The binder covers a largely helical surface of a PucR family transcriptional regulator from Priestia megaterium, where leucine, valine and isoleucine side chains lie beside loops bearing polar and charged groups. It is a minibinder of 77 residues that meets this surface with two helices.

Target sequence: MLLRQSAGFQENHDLLYHYEKLKEYDKKKELIETLTVYIEENGEGSTAAKKLFIHRNTLSYRLDRIQSITGKDPRKVKDLLELYVALLLSKIS

Starting binder: SSSSSSSSEELRKLKRKLAILKEAIKEAEKLGKKIVDYFSKEDGDENPEEYDEIVEDVVEKLQKIADKIEKQIKELS

In silico complex, binder last:
């Protein structure tokens, strides 16, 4: 399915690919909106859930979905920042 | 708008991409620090230097992309 290079410095290209997969899957933009608000709230789940008008369990489920699709756990700071980079790069594509 | 010169259109696209990317770098630096600060507090500030490096790595990756675009602009100018 995917052609994978053994060279490790195409990380931004691979992440943008997985982010675009998230966009394709997420037709109602529910997961993208959740990720965007979660980033805006600095990764703080309680304030993100409140701003989205959802229960914390629903937020947790959506973050799990994002992880399943992208391979990146939004609850880990490095992964969240990589997702943030992908979001920013998608604006220039 | 397109013109009869493909180099002129390509230059305009590159300049637009560079402007957007430069604003993205500023945003990533500011919001990235807030994100890292939050996670550092949740971790009890055990390894604060590791968190500082993460933001720098993100900014460096974006800056490398910006540098490539700047080079392409100079070559077309």
């Amino acid at each position: 399915m995917l052609l994978r290079q053994s060279a490790g410095f195409q990380e931004n290209h691979d992440l943008l690919y997985h982010y675009e997969k998230l966009k394709e899957y997420d037709k109602k933009k529910e997961l993208i909106e959740t990720l965007t608000v979660y980033i805006e709230e600095n990764g703080e789940g309680s304030t993100a859930a409140k701003k989205l008008f959802i229960h914390r369990n629903t937020l947790s489920y959506r973050l799990d979905r994002i992880q399943s699709i992208t391979g990146k756990d939004p609850r880990k700071v490095k992964d969240l920042l990589e997702l943030y980079v992908a979001l920013l790069l998608s604006k220039i594509s | 708008s397109s013109s009869s010169s493909s180099s002129s259109e390509e230059l305009r696209k590159l300049k637009r991409k560079l402007a957007i990317l430069k604003e993205a770098i500023k945003e990533a630096e500011k919001l990235g620090k807030k994100i890292v600060d939050y996670f550092s507090k949740e971790d009890g500030d055990e390894n604060p230097e590791e968190y500082d490096e993460i933001v720098e790595d993100v900014v460096e990756k974006l800056q490398k992309i910006a540098d490539k675009i700047e080079k392409q602009i100079k070559e077309l100018s």

All structures and outcomes here come from computation, with no affinity measured. Each variant is made from, and compared with, the best design so far, called the template.

## Variant 1: Y38N

Problem: Does Y38N, in binder helix 1, retain, exceed or fall short of the template's predicted binding?

Solution: It retains it. The tyrosine lies against target loop residues N42, G43 and E44. Asparagine instead hydrogen-bonds to the N42 backbone, while binder I54 gains contact with target K78. The exchange appears even, and the template stays.

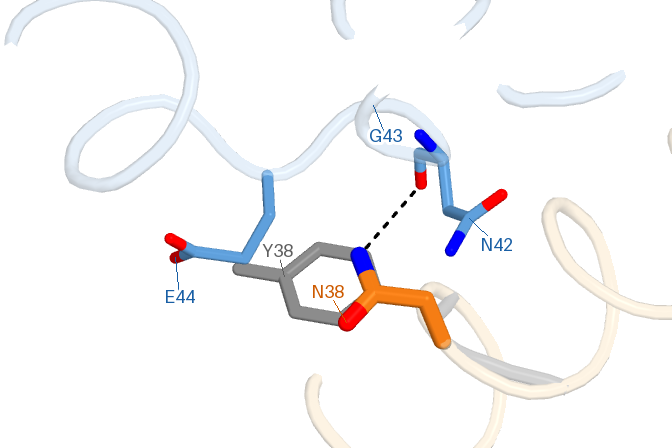
Y38N beside target N42, G43 and E44, with the old side chain gray, the new one orange and target residues blue. Only one of the repeated predictions is pictured each time, with dashes for its possible hydrogen bonds; only those that persist from model to model count as bonds in the text.

## Variant 2: F39R

Problem: Is the binder worse after F39R in helix 1?

Solution: Yes, it is predicted to bind worse. Phenylalanine nestles among target G43, R75, K76, V77 and L80. Arginine keeps V77 and hydrogen-bonds to the R75 backbone, but the binder shifts and neighbouring contacts rearrange. A flexible, charged chain probably fills this site less well than a ring.

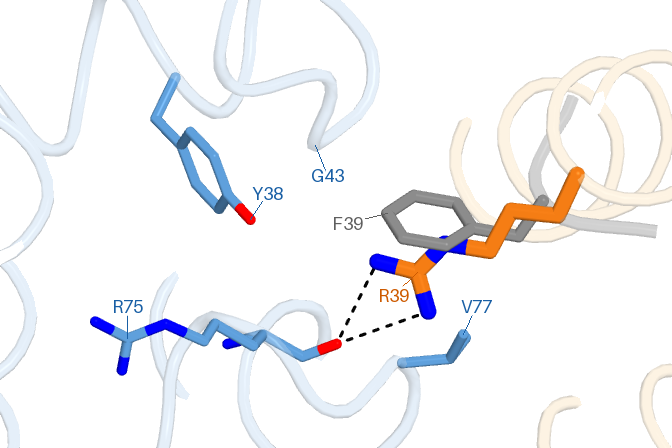
F39R with target Y38, G43, R75 and V77, the old binder overlaid on the new pose.

## Variant 3: K34Q

Problem: What verdict would you give K34Q in helix 1?

Solution: Neutral; predicted binding is flat. Lysine and glutamine both just graze target N42, suggesting that the charge matters little. The template keeps lysine.

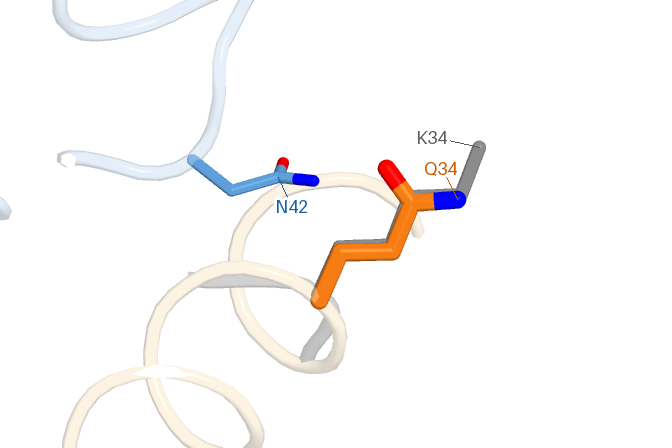
K34Q beside target N42.

## Variant 4: I20L and F39E

Problem: Determine how I20L with F39E, both in helix 1, compares with the template.

Solution: Its predicted binding falls far short. In the template, I20 touches target I92 and F39 sits against target V77 and its neighbours. The variant cannot be placed reliably, so its contacts are unknown. Putting a charge in the phenylalanine's site is a plausible cause, but neither substitution is tested alone.

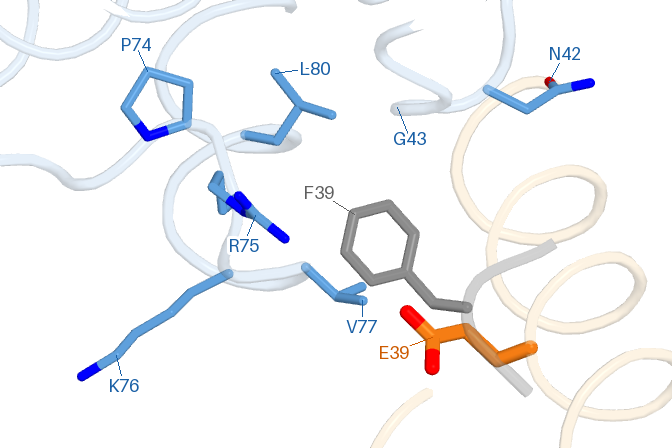
F39E among target G43, R75, K76, V77 and L80.

## Variant 5: I35T and Y38N

Problem: Do I35T and Y38N together, in helix 1, make a worse binder?

Solution: Yes, modelled binding is weaker, and no dependable bound arrangement emerges. Because Y38N alone is neutral, suspicion falls on I35T or the combination. Isoleucine rests against target N42 and L81, which the smaller, more polar threonine may cover poorly.

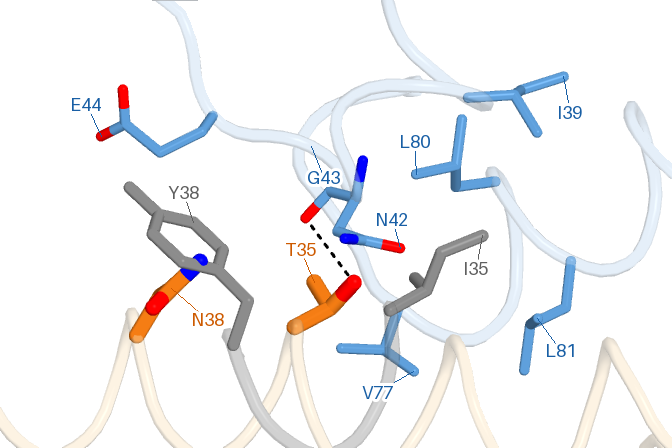
I35T and Y38N near target N42, G43, E44 and L81.

## Variant 6: K34W

Problem: How would you judge K34W?

Solution: Strongly unfavourable; predicted binding drops sharply. Lysine only brushes target N42, and the variant's placement is too uncertain for contacts to explain the loss. Since glutamine is tolerated here, tryptophan's bulk is a likelier cause than the missing charge.

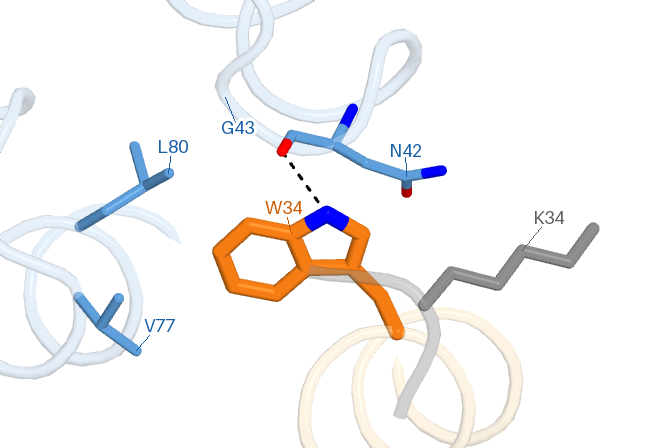
K34W with target N42, G43, V77 and L80.

## Variant 7: V58L

Problem: Does V58L, in helix 2, match, exceed or fall short of the template?

Solution: It exceeds it in predicted binding and becomes the template. Valine touches target L81 and V85. Leucine keeps only V85, but binder A28 now meets target Y84. The longer hydrophobic side chain may let the helices settle better on this nonpolar patch.

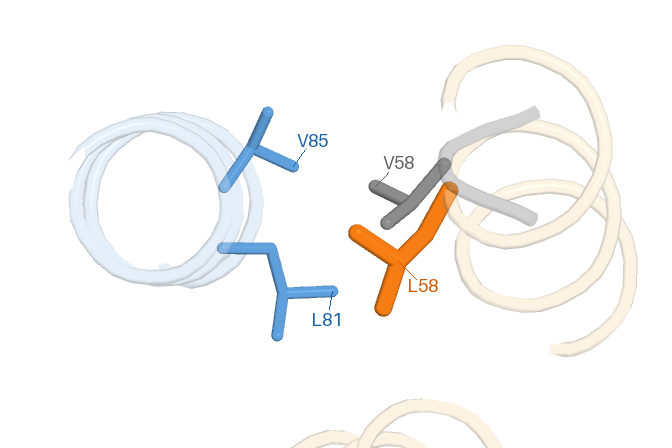
V58L beside target L81 and V85.

## Variant 8: L31Q

Problem: Is the binder worse after L31Q in helix 1?

Solution: No, it is predicted to bind better, and L31Q is carried forward. Glutamine preserves leucine's packing against target I39 and Y84 while adding hydrogen bonds to the I39 backbone and to target N42. Its carbon stem and amide tip seem suited to this boundary between nonpolar and polar surface.

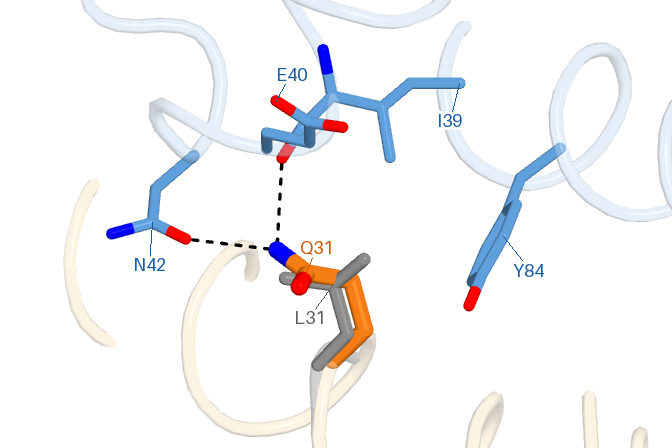
L31Q with target I39, E40, N42 and Y84.

## Variant 9: K34V and Y38W

Problem: What is your verdict on K34V with Y38W?

Solution: Strongly unfavourable; computed binding goes far down. Valine sits closer against target N42 than lysine does, but tryptophan keeps only target E44 from the tyrosine's loop contacts, and binder Q31 loses its packing against target I39. The larger ring may fit the loop badly, though the two effects cannot be separated.

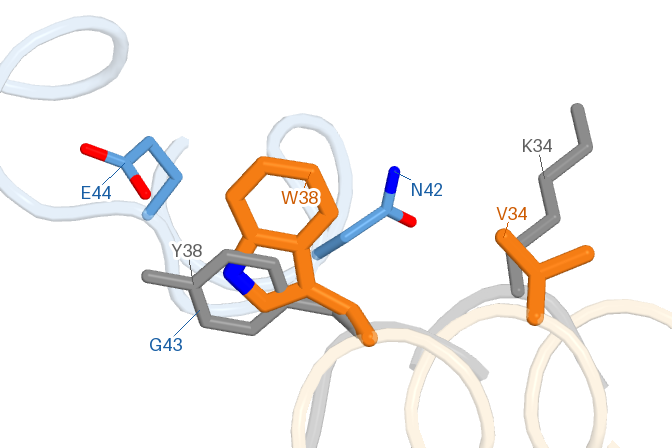
K34V and Y38W beside target N42, G43 and E44.

## Variant 10: I20Q and K64R

Problem: Determine how I20Q in helix 1 with K64R in helix 2 compares with the template.

Solution: It exceeds the template's predicted binding, and both substitutions are kept. Glutamine holds isoleucine's contact with target I92 and adds a hydrogen bond to the backbone of target S93. Arginine forms a salt bridge with target E11, whereas K64 has no lasting partner. Either or both could supply the gain.

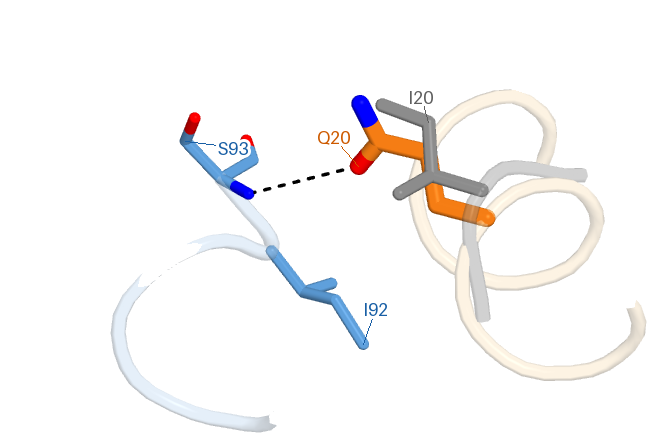
I20Q beside target I92 and S93.

## Variant 11: Y51G

Problem: Does Y51G, in helix 2, make a worse binder?

Solution: No, it is expected to bind about the same. Tyrosine's contact with target V77 disappears, but it may be dispensable because binder F39 and I54 also cover that valine. The template keeps tyrosine.

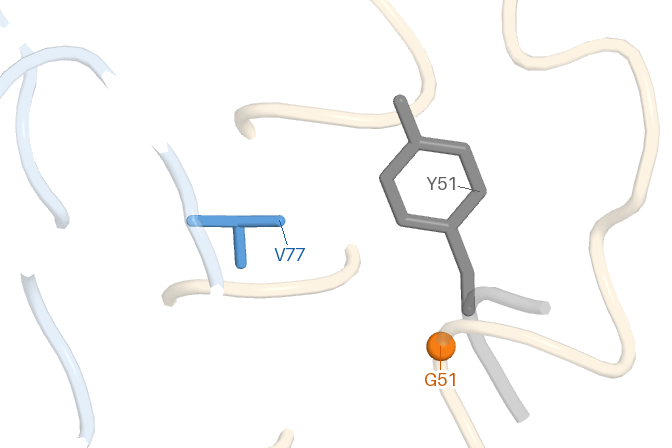
Y51G beside target V77.

## Variant 12: G32Y

Problem: How would you rate G32Y in helix 1?

Solution: Unfavourable; predicted binding goes down. Glycine scarcely reaches target L81. Tyrosine presses against target L81 and Y84, but binder I54 loses its hold on L81. The added ring may crowd an already well-fitted area.

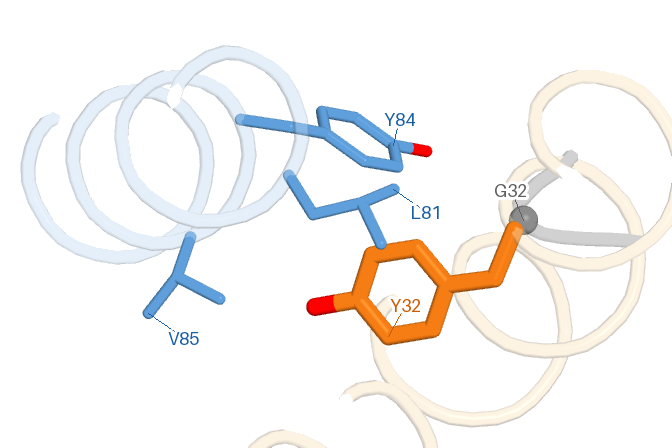
G32Y with target L81, Y84 and V85.

## Variant 13: E27K

Problem: Does E27K, in helix 1, retain, exceed or fall short of the template's predicted binding?

Solution: It retains it and is not adopted. Glutamate skims target Y84, while lysine hydrogen-bonds to it through its own backbone, and binder I65 picks up target F9. Neither new contact uses the reversed charge, which may be why the reversal matters little.

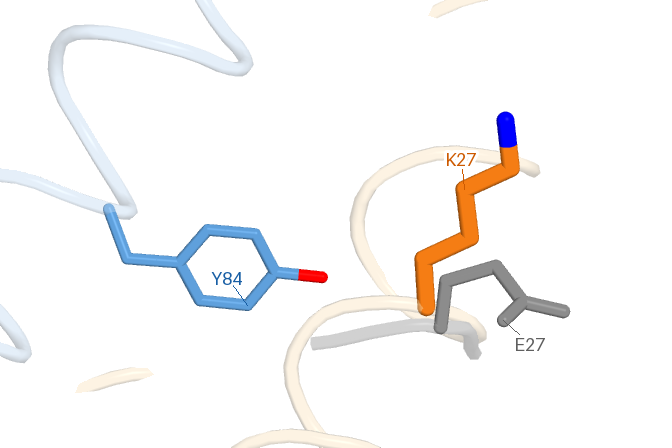
E27K beside target Y84.

## Variant 14: Y38N

Problem: Is the binder worse when Y38N is made in the present template?

Solution: No, predicted binding is again about the same, so tyrosine stays. Asparagine trades the ring's broader packing for a hydrogen bond to the backbone of target N42, this time still touching target E44. Binder E42 also comes near that like-charged glutamate, without evident net cost.

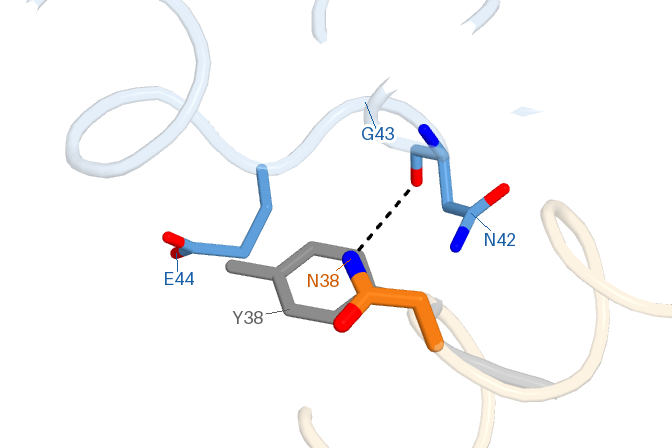
Y38N with target N42, G43 and E44.

## Variant 15: E42R

Problem: What verdict would you give E42R in helix 1?

Solution: Neutral; modelled binding is flat and the template stands. Glutamate has no stable target contact, whereas arginine hydrogen-bonds to the backbone of target R75. Binder I54 loses target L81, perhaps offsetting that bond.

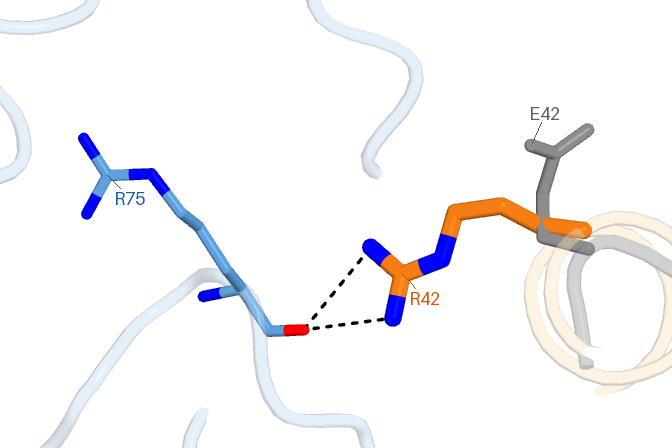
E42R beside target R75.

## Variant 16: S4G and E27K

Problem: Determine how S4G, in the binder's N-terminal loop, together with E27K compares with the template.

Solution: It retains the predicted binding, and neither substitution is kept. Position 4 has no regular target partner as serine or glycine. K27 again makes its backbone hydrogen bond to target Y84 and also leans on target L88, while binder I54 loses target L81. These changes may cancel.

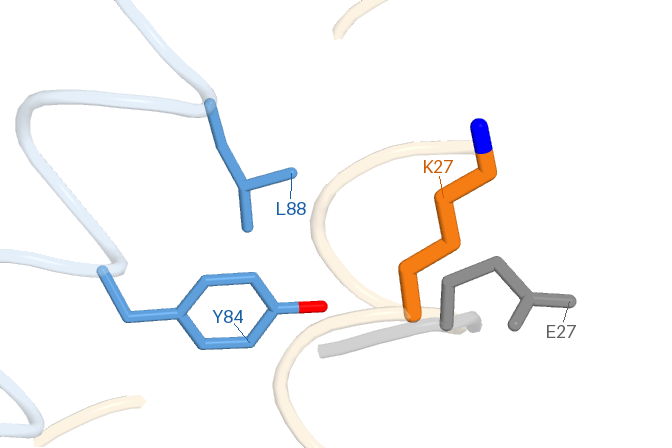
E27K with target Y84 and L88.

## What the target favours

The best design carries I20Q, L31Q, V58L and K64R. It is predicted to bind far better than the starting binder, with a confidently modelled interface.

Final binder: SSSSSSSSEELRKLKRKLAQLKEAIKEAEKQGKKIVDYFSKEDGDENPEEYDEIVEDLVEKLQRIADKIEKQIKELS

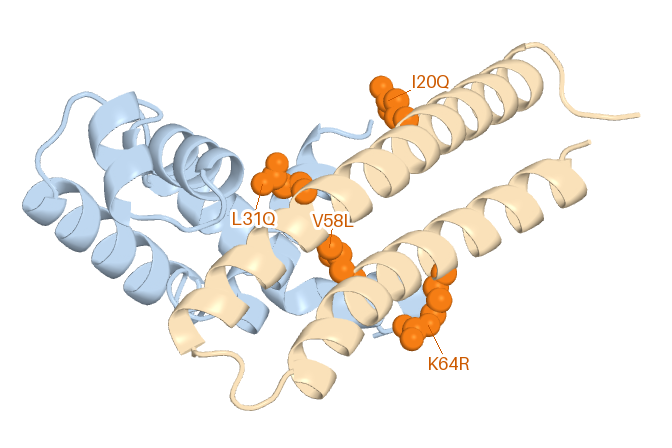
The whole final complex, with the target pale blue, the binder pale orange and side chains that differ from the start as orange spheres.

The predictions favour a hydrophobic centre: phenylalanine at binder position 39 against target V77 and L80, isoleucines at binder 35 and 54 against target L81, and leucine at binder 58 against target V85. Binder L62 and I65 cover target L89, though neither is varied.

Around that centre, they favour polar side chains that add bonds without giving up packing. Glutamine at binder 31 is the clearest case, while glutamine at 20 and arginine at 64 are supported as a pair. Binder position 38 accepts tyrosine or asparagine, and positions 27, 42 and 51 tolerate the substitutions tried.

On the binder, the predictions argue against a charge at 39 and bulky aromatics at 32 or 34, as well as the pairings I35T with Y38N and K34V with Y38W.